# Mutating a minibinder against Salmonella enterica transposase IS66

The starting design is an 81-residue minibinder whose four helices lie against a mostly helical surface of the target, transposase IS66 from Salmonella enterica. All structures and binding effects described here are computed, not measured.

Target sequence: MREETVIGPDSCACPDCGQPLRHIRDEISERLDYIPAQFVVKRYVRPQYGCEGCQRVVSGRLPAQIIPKGIPEPGLVAQVLVSKFCDRQPLYHQQQVFARAGVELPVSTLAGWVGTACVWLMPLAELLRTELLSRPVLHADETPL

Starting design: GRKRREKKKQRKKAEAFKKLLKEAGLYDFIEEIREDRDDDDDDDDEEDEPMDLLSRLLKHKSYEERRRLIIELLEVIMENA

Predicted structure:
Amino acid sequence: MREETVIGPDSCACPDCGQPLRHIRDEISERLDYIPAQFVVKRYVRPQYGCEGCQRVVSGRLPAQIIPKGIPEPGLVAQVLVSKFCDRQPLYHQQQVFARAGVELPVSTLAGWVGTACVWLMPLAELLRTELLSRPVLHADETPL
Amino acid sequence: GRKRREKKKQRKKAEAFKKLLKEAGLYDFIEEIREDRDDDDDDDDEEDEPMDLLSRLLKHKSYEERRRLIIELLEVIMENA
Repeated sequence: MREETVIGPDSCACPDCGQPLRHIRDEISERLDYIPAQFVVKRYVRPQYGCEGCQRVVSGRLPAQIIPKGIPEPGLVAQVLVSKFCDRQPLYHQQQVFARAGVELPVSTLAGWVGTACVWLMPLAELLRTELLSRPVLHADETPL
Repeated sequence: GRKRREKKKQRKKAEAFKKLLKEAGLYDFIEEIREDRDDDDDDDDEEDEPMDLLSRLLKHKSYEERRRLIIELLEVIMENA
């Protein structure tokens, strides 16, 4: 993502002759900055509406959850999974990082999310195993013992 | 029976995952993963298999690309749960 700031001269008039200045070209300078990750609380508000005729109450549906009756949205679960499996960061380390951001999540809670997500992703594992083993190029010579 | 319906749900999830992987162009990298498997690795025991396989498939993707795909995969689970 690039944030752009246009910096013009202090005056649109030539300092030597006073005539209007004309745009020629842009000089581009880029500097790298850092925006830290942050937590957000997603609040779902579901108003209840009533029918004055029959007294029925209706409201909107709550979106499905990745962890049944749990707190996390998919983005937080994905963050934990990527850190653990792609970056090899143990869950106790992630707990400490989250605690520095003011969010207390016990290691057992994180482990529960990982376990649930991995169970639900088992069809992906089966798909990938099938695709990797179905390529016929000399696989018999590479079969593990 | 109920076991038959659960097996059908698992196939439906696998088909949705396959579509996502194809749309992300990750099938083009399957041969690269196959070549990496020639490395002798004692980790042929059961690992956390979906994430171990997926992390290998995403080896050259940025952190955010990995995270985005995993969110999409989890959302398939949520839609078909």

Binder helices 1 and 2 follow the target from Pro123 to Arg135. Helix 3 bridges the target helices bearing Phe85 and Ala125, while helix 4 covers the target's Ile66, Ala78 and Val82. Each variant mutates the incumbent, the best binder so far, and is compared with it.

## Leu53Trp

Leu53Trp sharply reduces predicted binding. The leucine, in helix 3, rests against target Ala125 and Leu128, whereas the variant cannot be placed reliably. Tryptophan is probably too bulky for this space.

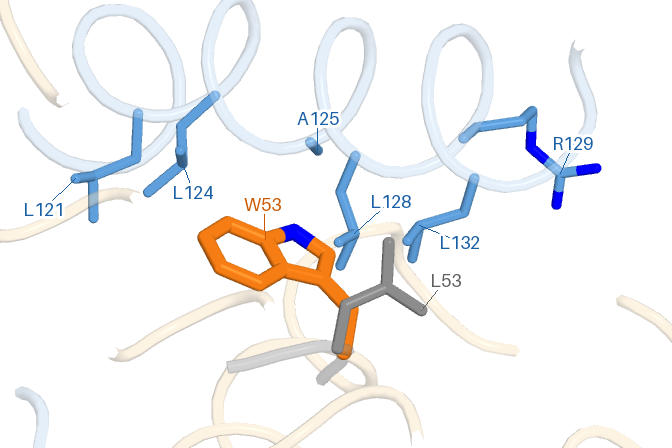
Leu53Trp beside target Ala125 and Leu128, with the old side chain gray, the new one orange and target residues blue. Dashes in these pictures mark polar contacts in a single prediction; the text follows the consensus of the predictions, so the two can differ.

## Ala81Gln

The predicted effect of Ala81Gln is positive, and the variant becomes the incumbent. The binder's terminal alanine has no stable partner, but the longer glutamine reaches target Trp120, whose broad ring plausibly offers useful packing. Binder Met51 also gains contact with target Cys118.

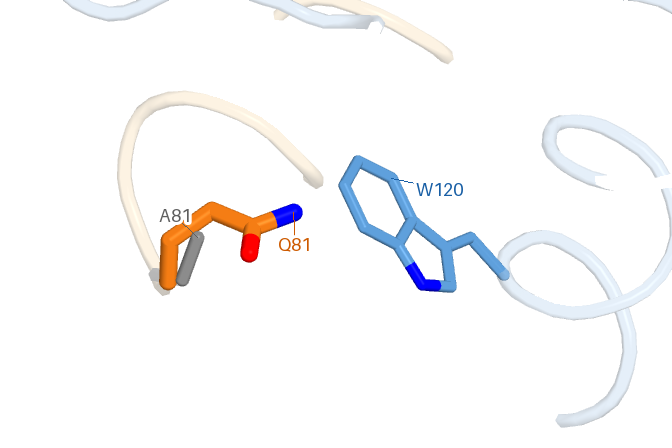
Ala81Gln with target Trp120.

## Phe17Tyr, Lys18Met, Met51Ile and Ile71Met

Together, these mutations are predicted to weaken binding greatly. In helix 1, Tyr17 keeps target Pro123 and Leu124, and Met18 keeps target Leu127. However, binder position 51 loses target Cys118, and position 71 loses target Ala78. Poorer packing may be responsible, although other contacts form and no single mutation can be blamed.

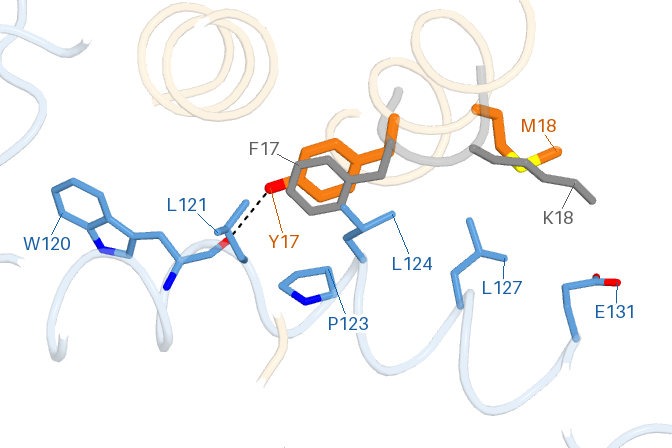
Phe17Tyr and Lys18Met near target Pro123, Leu124 and Leu127.

## Lys18Ala, Met51Asn, Leu57Ala and Leu74Phe

This set has a strongly negative predicted effect and leaves the binder's placement uncertain. In the incumbent, Met51 lies against target Leu81, Phe85 and Cys118, and Leu74 against target Ile66, Val77 and Ala78. A polar asparagine or a wide phenylalanine could disturb these nonpolar patches, while the alanines shorten side chains near target Leu127 and Leu128.

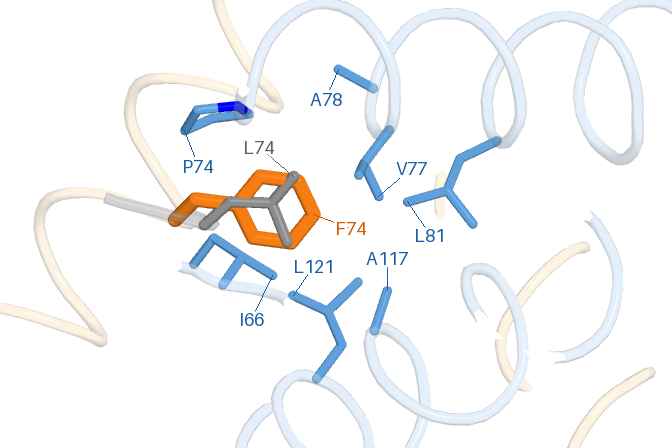
Leu74Phe among target Ile66, Val77 and Ala78.

## Lys18Leu, Glu47Lys, Arg66Glu and Arg67Gln

Predicted binding is much reduced with these mutations, and no dependable complex emerges. Binder Arg66 had formed a salt bridge with target Asp87, and binder Arg67 a hydrogen bond to the backbone of target Gly75. Glutamate at 66 would put like charges together, a plausible cause that this variant does not isolate.

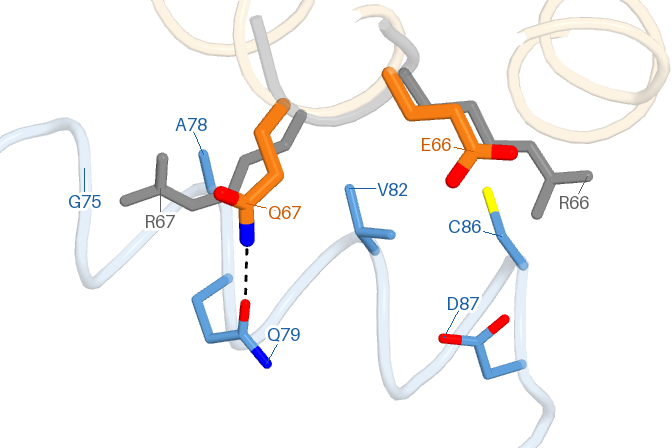
Arg66Glu and Arg67Gln with target Gly75, Val82 and Asp87.

## Ile30Leu, Arg37Gly, Pro50Gln and Leu53Phe

This combination is predicted to weaken binding severely. The incumbent's Pro50 nestles among target Cys118, Leu121, Met122 and Ala125, with binder Leu53 close by. Enlarging both may crowd helix 3 off the target, but there is no trustworthy model of the new contacts.

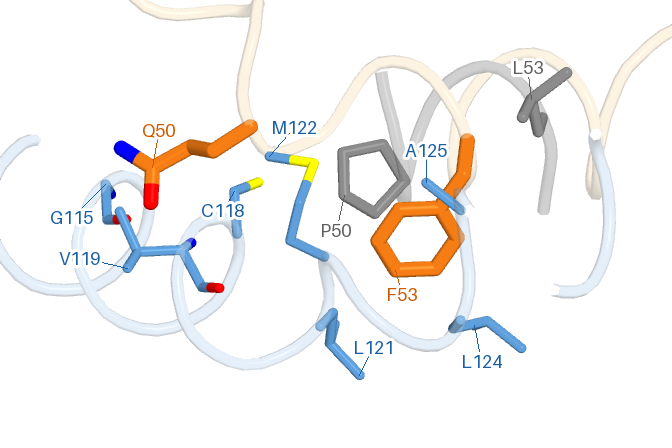
Pro50Gln and Leu53Phe near target Cys118, Leu121 and Ala125, with the variant superimposed on the earlier design's pose.

## Leu73Gln

Leu73Gln alone has a large negative predicted effect. This helix 4 leucine only grazes target Leu121 and Leu124, yet the variant finds no convincing position. Such light contact hardly explains the result; the leucine may also support the binder's own fold.

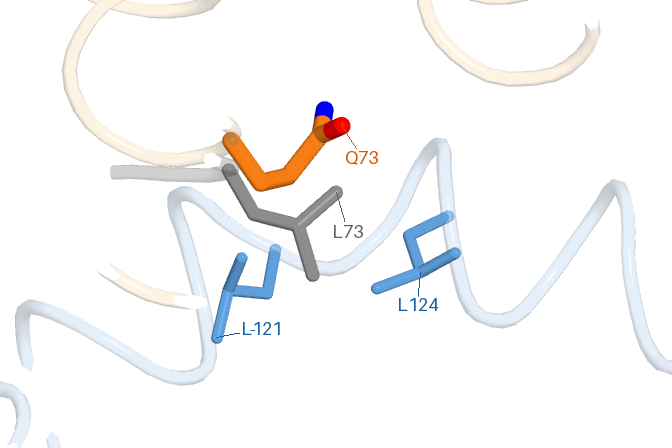
Leu73Gln beside target Leu121 and Leu124.

## Pro50Lys

With Pro50Lys, predicted binding is greatly reduced. Of proline's target partners, lysine retains only Met122. Binder Met51 also loses target Leu81, and binder Leu53 loses target Ala125, suggesting that a long, charged side chain here unseats its neighbors too.

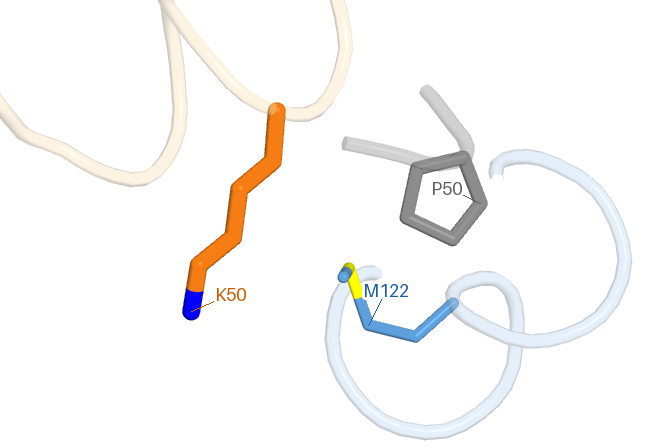
Pro50Lys and target Met122, with the old binder superimposed on the new pose.

## Ile71Trp

Ile71Trp leaves predicted binding essentially unchanged and is not kept. Tryptophan still meets target Pro74 and Gly75 but gives up Ala78, while binder Arg67 and Ile70 gain packing nearby. This part of helix 4 appears to accommodate bulk without profiting from it.

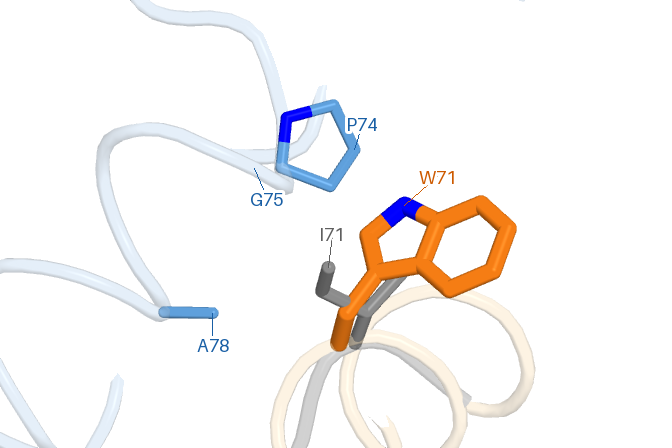
Ile71Trp with target Pro74, Gly75 and Ala78.

## Ile77Phe

The predicted effect of Ile77Phe is negative. Isoleucine, late in helix 4, touches target Ile66, Trp120 and Leu121 together, whereas phenylalanine meets only Trp120. A flat ring seems to fit this junction less well.

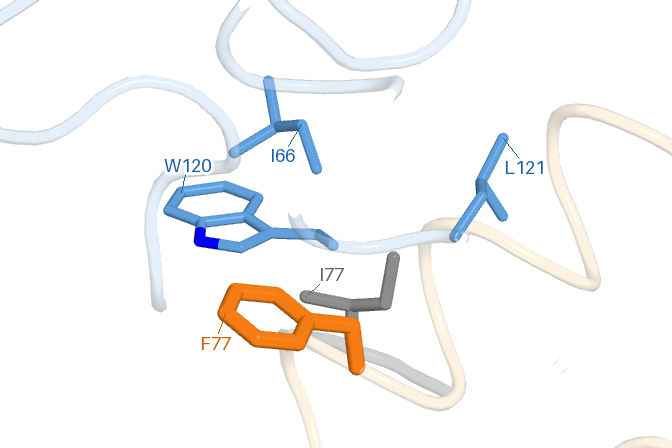
Ile77Phe among target Ile66, Trp120 and Leu121.

## Arg67Val

Predicted binding stays about level with Arg67Val, so the incumbent stands. The hydrogen bond to the backbone of target Gly75 gives way to nonpolar contact with target Val82. Either that bond contributes little or the new packing offsets its loss.

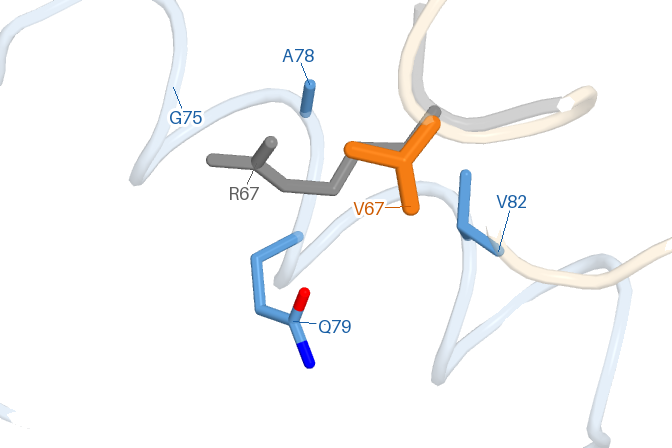
Arg67Val near target Gly75 and Val82.

## Ile77Leu

Ile77Leu is predicted to weaken binding. Leucine holds on to target Trp120 and Leu121 but, like phenylalanine, loses Ile66. Since leucine and isoleucine are the same size, the position of the branch probably matters.

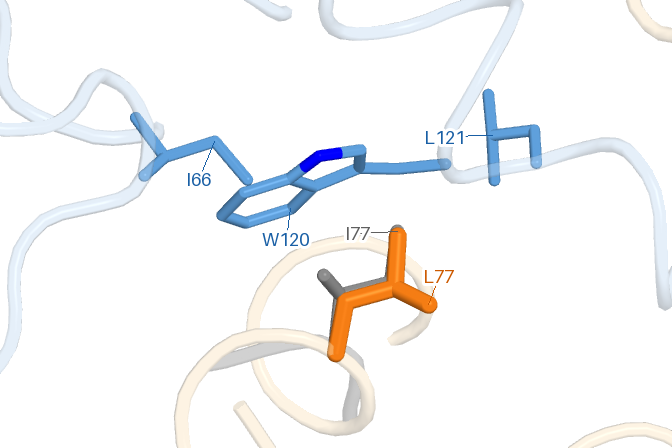
Ile77Leu with target Ile66, Trp120 and Leu121.

## Asp52Lys

Asp52Lys improves predicted binding and joins Ala81Gln in the incumbent. Both side chains merely brush target Phe85 from helix 3, so local contacts do not explain the gain. Farther off, binder Tyr27, Ile30 and Glu31 pick up target Arg135, while binder Arg34 loses hydrogen bonds to the target backbone.

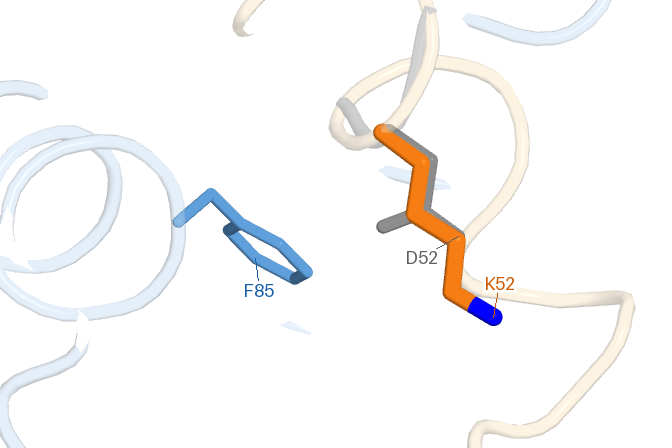
Asp52Lys beside target Phe85.

## Gln10Glu, Tyr27Lys, Pro50Lys and Tyr63Leu

The predicted effect of this group is strongly negative, with no reliable bound arrangement. Pro50Lys was already damaging alone and may be sufficient here. In addition, leucine at binder position 63 cannot reproduce tyrosine's hydrogen bond to target Gln79.

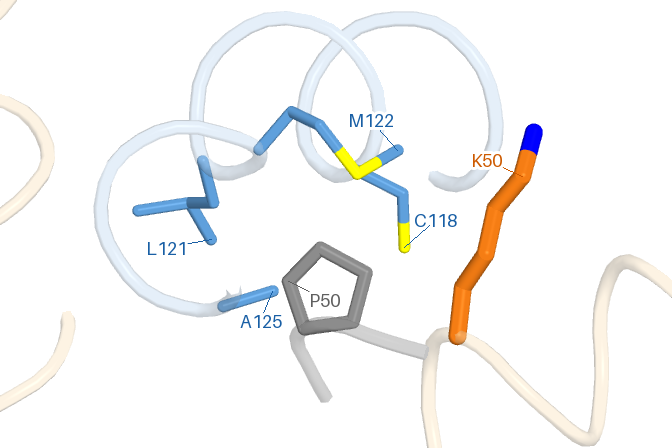
Pro50Lys near target Cys118, Leu121, Met122 and Ala125, with the variant overlaid on the earlier design's pose.

## Ile30Leu, Arg37Leu, Tyr63His and Ile70Val

These mutations are predicted to strengthen binding, and all pass into the incumbent. In helix 4, His63 preserves tyrosine's contacts with target Gln79 and Val82 and adds a hydrogen bond to Asp87. Its compact ring, with two nitrogens, may suit these polar partners. Binder Val70 still covers target Ala78 and Val82.

Binder position 30 narrows its contacts to target Leu132, and binder Leu37 skims target Leu133. Elsewhere, binder Arg11 gains salt bridges to target Glu126 and Glu131, while binder Leu21 and Tyr27 lose contacts. The credit belongs to the set as a whole.

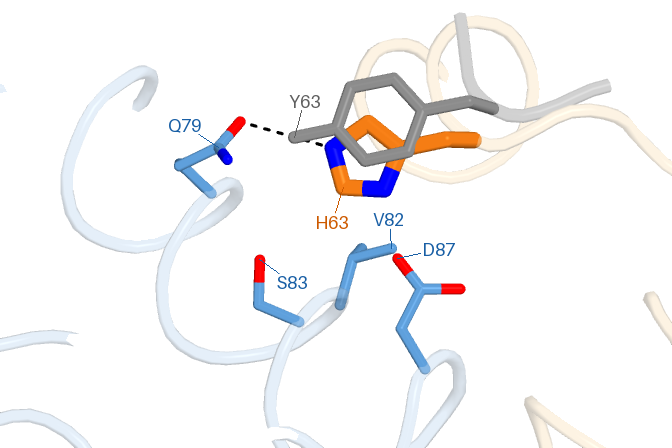
Tyr63His with target Gln79, Val82 and Asp87.

## Lys7Glu, Ala14Ile, Asp48Glu and Pro50Val

Predicted binding is roughly unchanged by this set, which is not adopted. Binder Val50 keeps most of proline's partners, trading target Met122 for Leu124. Lys7Glu removes a positive charge near target Arg129, binder Ile14 meets target Pro123, and binder Glu48 reaches target Phe85. Binder Arg11 loses its salt bridges, so gains and losses may cancel.

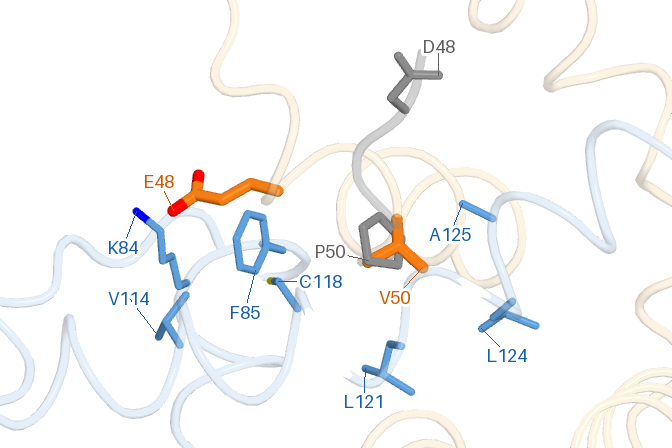
Pro50Val and Asp48Glu near target Phe85, Cys118, Leu121 and Ala125.

## The final design

The best design carries Ile30Leu, Arg37Leu, Asp52Lys, Tyr63His, Ile70Val and Ala81Gln. Its predicted binding is greatly improved over the start, and its interface is modelled with confidence.

Final sequence: GRKRREKKKQRKKAEAFKKLLKEAGLYDFLEEIREDLDDDDDDDDEEDEPMKLLSRLLKHKSHEERRRLVIELLEVIMENQ

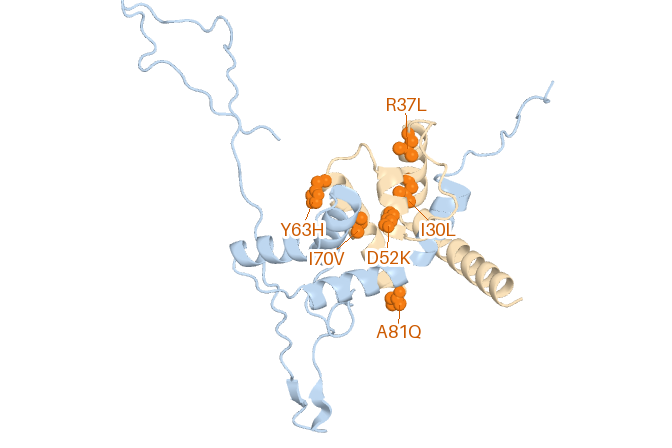
The final complex, with the target pale blue, the binder pale orange and side chains that differ from the start as orange spheres.

## What this target wants

The predictions favor closely fitted nonpolar side chains against the target helix running from Cys118 to Leu132. That means a compact residue at binder position 50 (proline, or perhaps valine) and leucines at 53 and 73. Isoleucine is preferred at 77, where it spans target Trp120 and Leu121, and glutamine beats alanine at 81.

Around target Gln79 and Asp87, the best model uses binder His63 for hydrogen bonds and Arg66 for a salt bridge. It also retains nonpolar Met51 and Leu74, though the evidence for all four comes from combined mutations. Lysine is favored over aspartate at binder position 52, while 67 and 71 tolerate valine and tryptophan, respectively.

The changes to avoid, according to the predictions, are lysine at 50, tryptophan at 53, glutamine at 73, leucine or phenylalanine at 77, and probably a negative charge facing target Asp87.